The target is the DNA repair protein RadC from a Deltaproteobacteria bacterium.

Target sequence: MEETVQRETTAIEIVKIQMVRDGSIEYGNKPISRPQELAELGLKLLKNADREMFILVCLNAKNFVNCIHLVAIGALDRTVVTPREVLKAALMSNAASIAFIHNHPSNDPQPSPEDVSMTKTLQKCADLFQIRVLDHVIVADDGRYESFAEKKIL

Starting nanobody, numbered sequentially rather than by an antibody scheme: QVQLQESGGGLVQAGGSLRLSCAASGRLSDIRSIGWFRQAPGKEREFVATVNWRYGNTVYADFVKGRFTLSRDNAKNMVYLQMNSLKPEDTAVYYCGAQETDYGLELPNDYKYWGQGTQVTVSS

All structures here, and every gain, loss or lack of change, are computed rather than measured.

## Mutant 1

With D102K and Y103I in CDR3, predicted affinity falls sharply. In the starting design, Asp102 forms a salt bridge with target Arg132, while Tyr103 lies against target Ile32 to Pro35, Leu38 and Leu134 and hydrogen-bonds to Asp135. The mutant cannot be placed reliably. Charge repulsion or loss of the ring could be responsible.

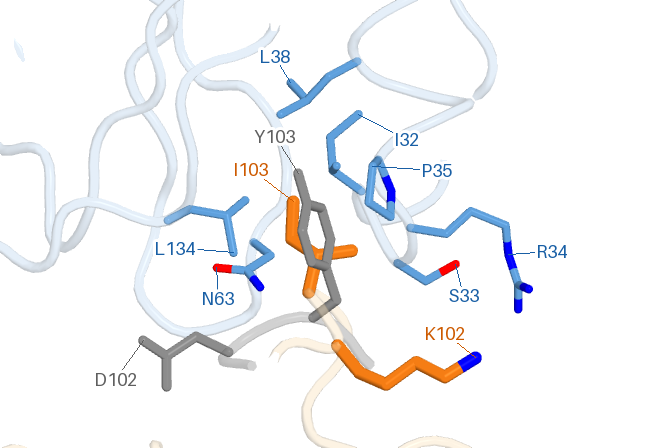
D102K and Y103I overlaid on the earlier pose near target Ile32, Pro35 and Leu134, with old side chains gray, new ones orange and target residues blue. Each close-up shows one of several predicted models, with close polar atoms joined by dashes; some don't hold up in repeat predictions, and the text doesn't count them.

## Mutant 2

Y103L alone makes the nanobody much less likely to bind, by the model. No dependable pose remains. Leucine is hydrophobic but lacks tyrosine's broad ring and hydroxyl, so it probably cannot both cover the target surface around Pro35 and reach Asp135.

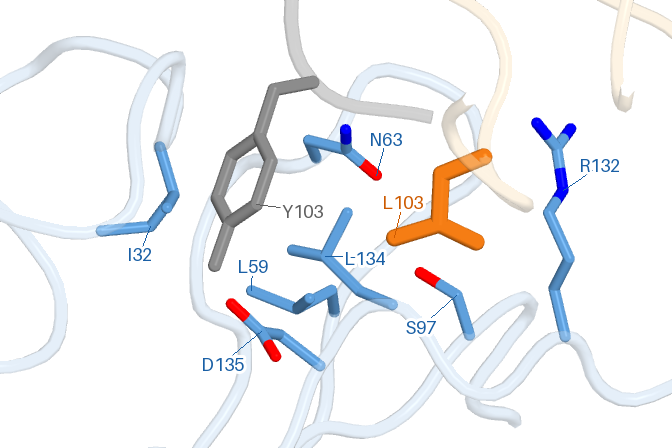
Y103L overlaid on the earlier pose, with target Ile32, Leu134 and Asp135.

## Mutant 3

Predicted affinity decreases with G104T. Gly104 in CDR3 only grazes target Ile32 and Ser33, yet threonine leaves the binding mode uncertain. The loop may need glycine's small size or backbone freedom beside Tyr103.

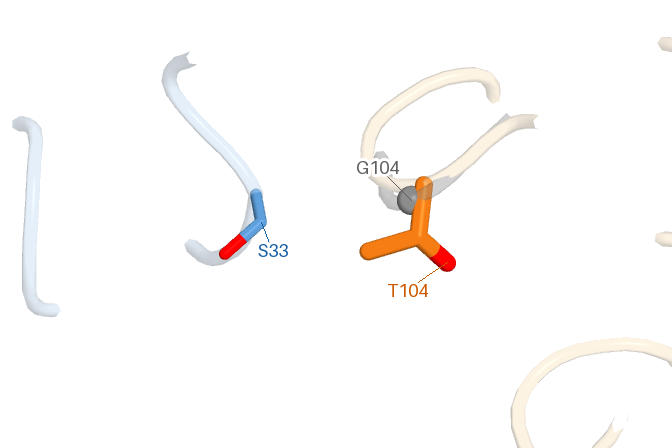
G104T beside target Ser33.

## Mutant 4

S33D in CDR1 and N52M in CDR2 leave predicted affinity about level. Met52 rests against target Arg132 as asparagine did, and Asp33 loses serine's faint contact with it. Binder Tyr60 gains a backbone hydrogen bond to target Lys62, and binder Asp110 a salt bridge to target Arg34, but binder Asn57 releases the target's Gln130 backbone. These changes may offset one another, and neither replacement is kept.

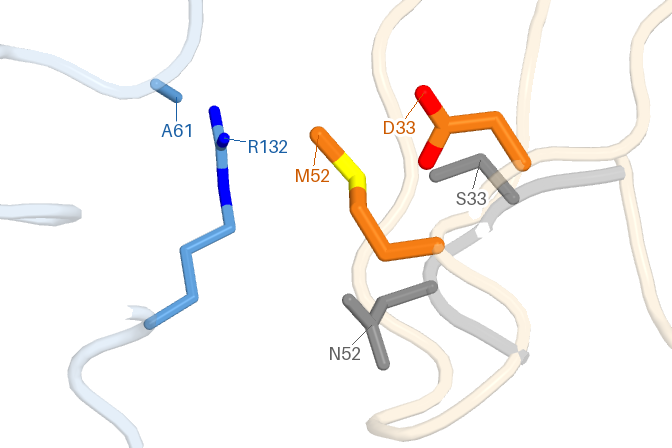
N52M and S33D with target Ala61 and Arg132.

## Mutant 5

Together, D30S, Y55F, D102N and G104F are expected to hurt badly. Previously, binder Asp30 brushed target Lys152 and binder Tyr55 leaned on target Asp127; now the model finds no convincing arrangement. A bulky ring at 104 is a plausible cause given mutant 3, though Asn102 also gives up the salt bridge to target Arg132.

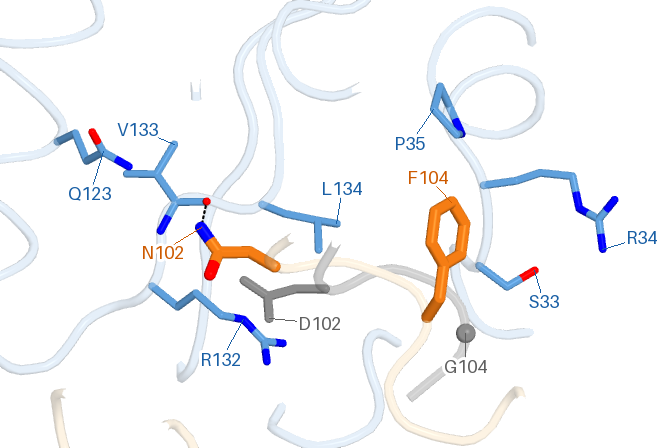
D102N and G104F with target Ser33, Arg34, Arg132 and Leu134.

## Mutant 6

The CDR3 pair D102T and D110E brings a large decrease in predicted affinity. Asp110 only skims target Ser33 in the current lead, whereas Asp102 engages target Arg132 directly. The mutant's pose is unresolved. Short, neutral threonine may offer the arginine too little, but neither replacement is isolated.

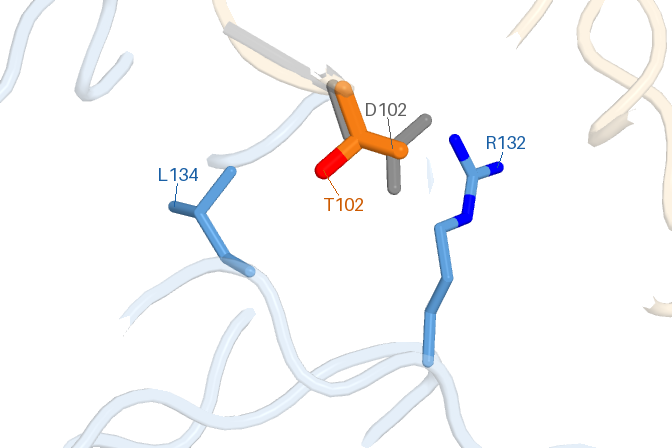
D102T overlaid on the earlier pose, with target Arg132 and Leu134.

## Mutant 7

Combining Y55D and Y103F makes binding less likely, by the model. The complex is no longer well defined. Phe103 keeps the ring but lacks the hydroxyl to bond with target Asp135, and Asp55 puts a negative charge where tyrosine met target Asp127. Either could matter.

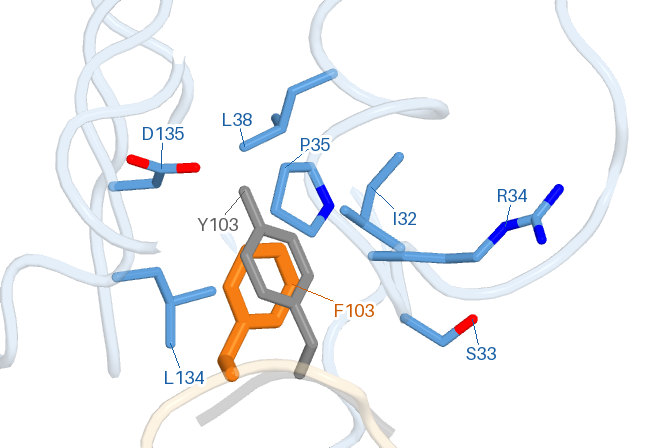
Y103F with target Ile32, Pro35, Leu38, Leu134 and Asp135.

## Mutant 8

With N52E, predicted affinity rises sharply. Glu52 touches target Arg132 more lightly than asparagine did, and the new contacts come from its CDR2 neighbors: Arg54 forms a salt bridge with target Asp127, and Tyr55 settles against target Gln130 and Ile131. Binder Asn57 loses its hydrogen bond. An acid near the arginine may help seat the loop, as methionine apparently did not. This mutant becomes the current lead.

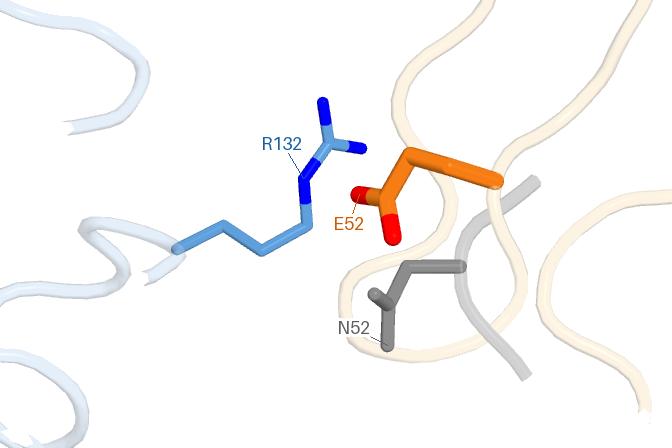
N52E beside target Arg132.

## Mutant 9

R32G, L105N, E106Y and D110I cause a steep fall in predicted affinity. In the current lead, Arg32 in CDR1 hydrogen-bonds to the target's Leu154 backbone, Glu106 and Asp110 pair with target Lys62 and Arg34, and Leu105 sits lightly by target Asn63. No credible pose survives, perhaps because so many polar anchors go at once.

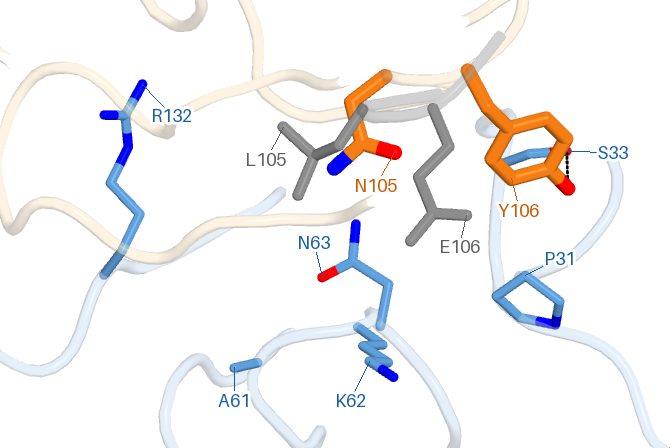
E106Y and L105N with target Ala61, Lys62, Asn63 and Arg132.

## Mutant 10

S33N with D102Y is expected to help. Binder position 33 has no lasting contact before or after. Tyr102 keeps the backbone hydrogen bond to target Asn63 and lies against target Arg132 and Leu134, while binder Glu52 takes over the salt bridge to the arginine. Added ring contact with the charge still paired may explain the gain, although binder Lys112 now approaches the like-charged target Lys152. Both replacements are carried forward.

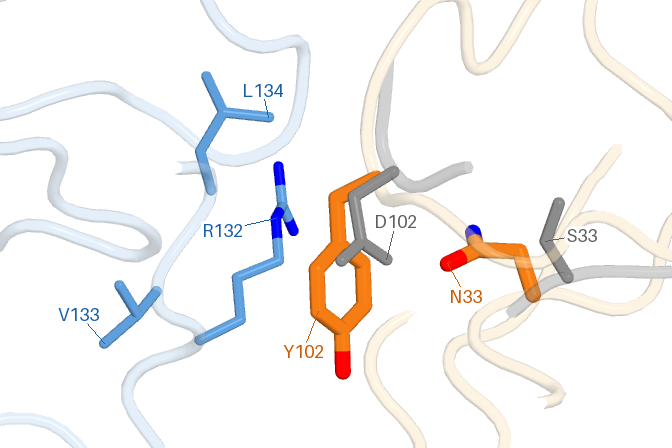
D102Y and S33N with target Arg132, Val133 and Leu134.

## Mutant 11

Predicted affinity is essentially unchanged by E100Q. The CDR3 salt bridge to target Lys152 dwindles to a glancing contact, suggesting that this pair contributes little here. The current lead retains Glu100.

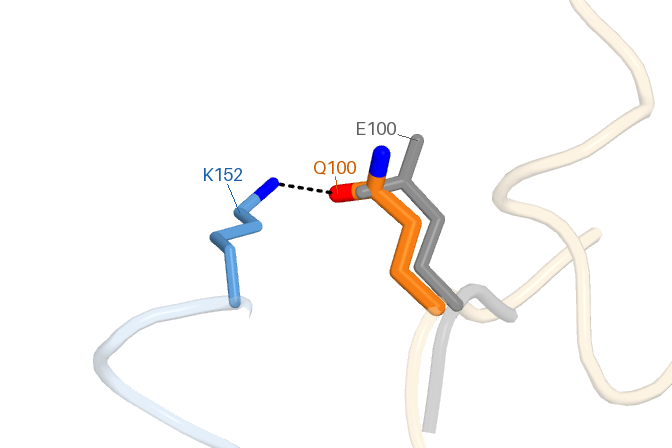
E100Q beside target Lys152.

## Mutant 12

Predicted affinity increases with I31L, R54K, Q99I and K112D. The pose shifts, and the backbone of Leu31 in CDR1 now hydrogen-bonds to target Arg132. Lys54 preserves the salt bridge to target Asp127. Ile99 and Asp112 make no persistent contact, but the latter removes the like-charge encounter with target Lys152.

Binder Thr101 gains a hydrogen bond to target Lys152, and binder Arg32 one to the target's Leu134 backbone, despite nearing target Arg132. Binder Glu52 and Asp62 lose their salt bridges to target Arg132 and Lys62. No single replacement can be credited, and all four enter the current lead.

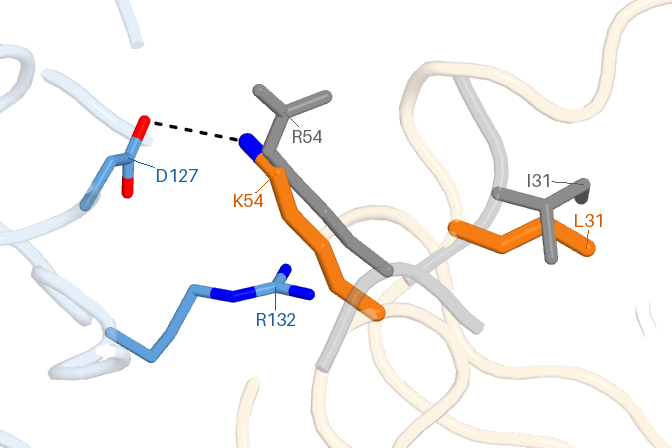
R54K and I31L with target Asp127 and Arg132.

## Mutant 13

T101G lowers predicted affinity greatly. Glycine cannot make threonine's hydrogen bond to target Lys152, and the pose moves. Binder Glu52 and Asp62 recover their salt bridges, but Glu100 loses its own, and the CDR1 hydrogen bonds of Leu31 and Arg32 disappear. Thr101 thus appears to support the wider arrangement.

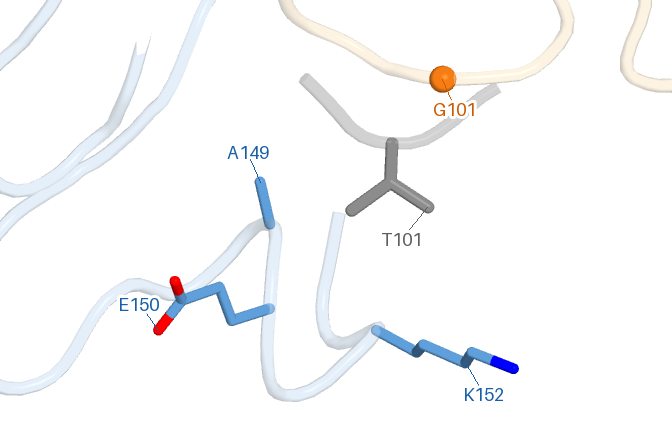
T101G with target Ala149, Glu150 and Lys152.

## Mutant 14

A mutant carrying L31D, V59T, G104P and L107I is far less likely to bind, by the model. Beforehand, binder Leu31 bonded to target Arg132, binder Val59 rested on target Lys62, and binder Gly104 and Leu107 skirted target Ser33. The new placement is unreliable. Rigid proline at 104 is one suspect, consistent with the other replacements of that glycine.

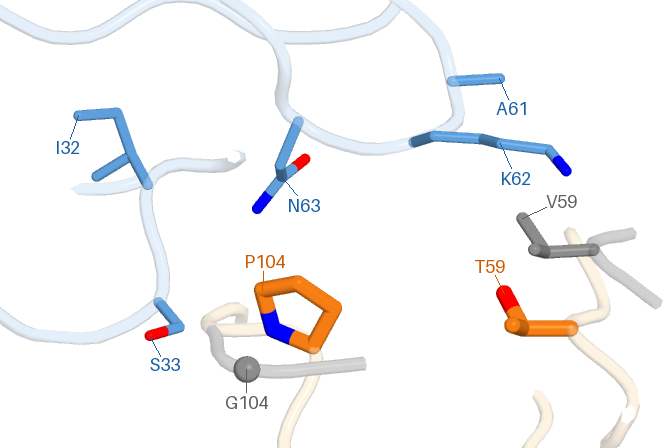
G104P and V59T with target Ile32, Ser33, Ala61 and Lys62.

## Mutant 15

Predicted affinity drops steeply with R32G and K54T. Gly32 gives up arginine's contact and hydrogen bond with target Leu134, and Thr54 has no charge to pair with target Asp127. Binder Leu31 and Thr101 also lose their hydrogen bonds. Relief of the arginine–arginine proximity and a restored salt bridge from binder Glu52 seem insufficient compensation.

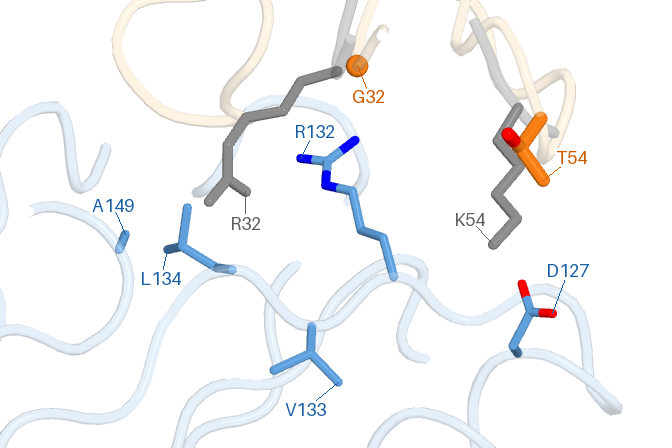
R32G and K54T with target Asp127, Arg132 and Leu134.

## Mutant 16

L31I and Y55D are expected to hurt considerably. In the current lead, Leu31 bonds to target Arg132, and Tyr55 hydrogen-bonds to the side chain and backbone of target Asp127 while covering Gln130 to Arg132. The model cannot settle on a pose for the mutant. Since earlier leads tolerated Ile31, the likelier cause is exchanging the ring for an acid facing another acid.

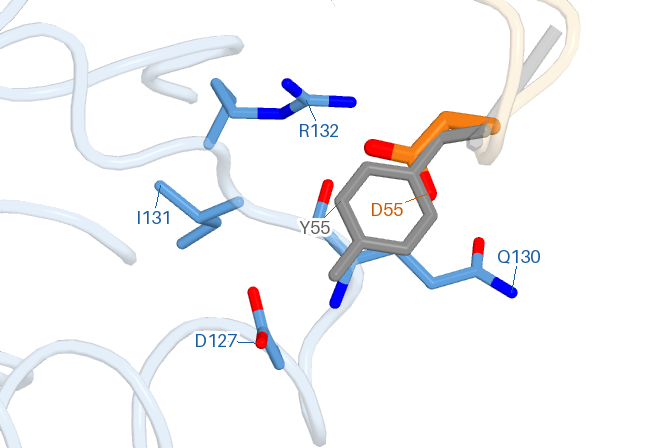
Y55D overlaid on the earlier pose, with target Asp127, Gln130, Ile131 and Arg132.

## Mutant 17

After D110N and D112K, predicted affinity falls a long way. Asn110 trades the salt bridge to target Arg34 for slight contact with target Ser33, and binder position 112 stays clear of the target. The pose shifts and the CDR1 hydrogen bonds are lost. Removing both acids may make CDR3 less suited to this basic surface.

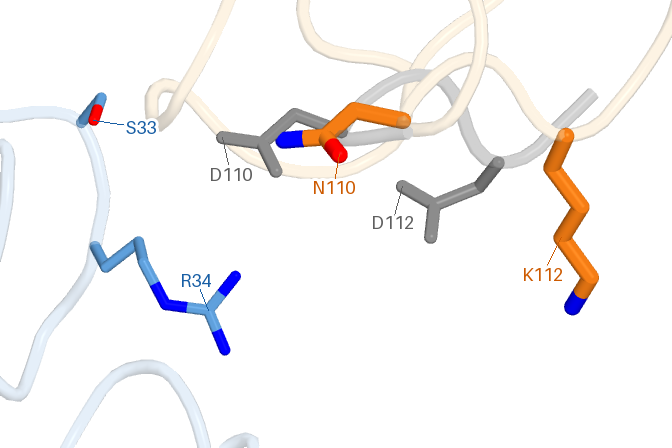
D110N and D112K with target Ser33 and Arg34.

## Mutant 18

Y102K produces a large decrease in predicted affinity. In the current lead's pose, Tyr102 lies against target Arg34, Pro35 and Glu150 and hydrogen-bonds to the glutamate; lysine holds none of these contacts. Binder Asn33 and Glu52 engage target Arg132, but binder Leu31 and Thr101 lose their hydrogen bonds. A flexible cation probably fits poorly near the target's arginines.

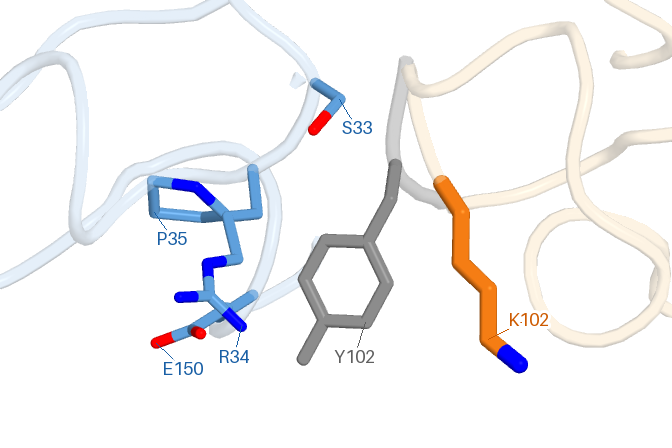
Y102K with target Ser33, Arg34, Pro35 and Glu150.

## Final design and target preferences

The best design overall is mutant 12, which carries I31L, S33N, N52E, R54K, Q99I, D102Y and K112D. Its modelled interface is well defined, and its predicted affinity is far above that of the start.

Final sequence: QVQLQESGGGLVQAGGSLRLSCAASGRLSDLRNIGWFRQAPGKEREFVATVEWKYGNTVYADFVKGRFTLSRDNAKNMVYLQMNSLKPEDTAVYYCGAIETYYGLELPNDYDYWGQGTQVTVSS

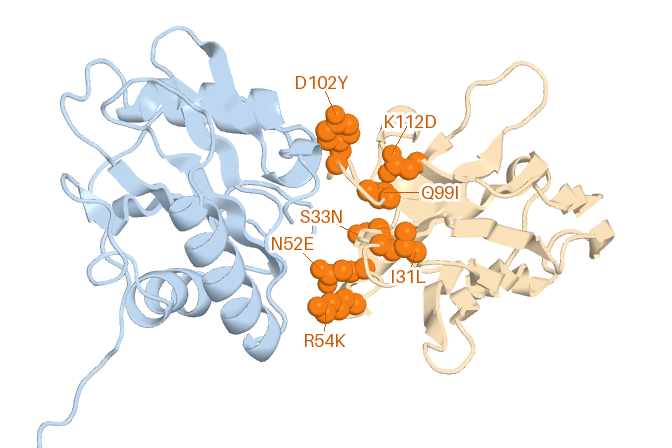
The whole final complex, with the target pale blue, the binder pale orange and side chains that differ from the start as orange spheres.

The predictions favor tyrosines at binder positions 102 and 103, covering the target surface around Pro35 and hydrogen-bonding to Glu150 and Asp135, respectively. They also favor Thr101 as a partner for target Lys152, and glutamate at 52, although it has no salt bridge in the final pose. Evidence from combined replacements supports Tyr55 and a basic residue at 54 facing target Asp127, Arg32 reaching the target's Leu134 backbone, and Asp110 opposite target Arg34. The charge at binder position 100 appears dispensable where tested.

The model disfavors aliphatic side chains at binder position 103, lysine at 102, glycine at 101 and, less certainly, an acid at 55. Every replacement tried for Gly104 accompanies a loss, so the predictions favor keeping that glycine despite its minimal contact with the target.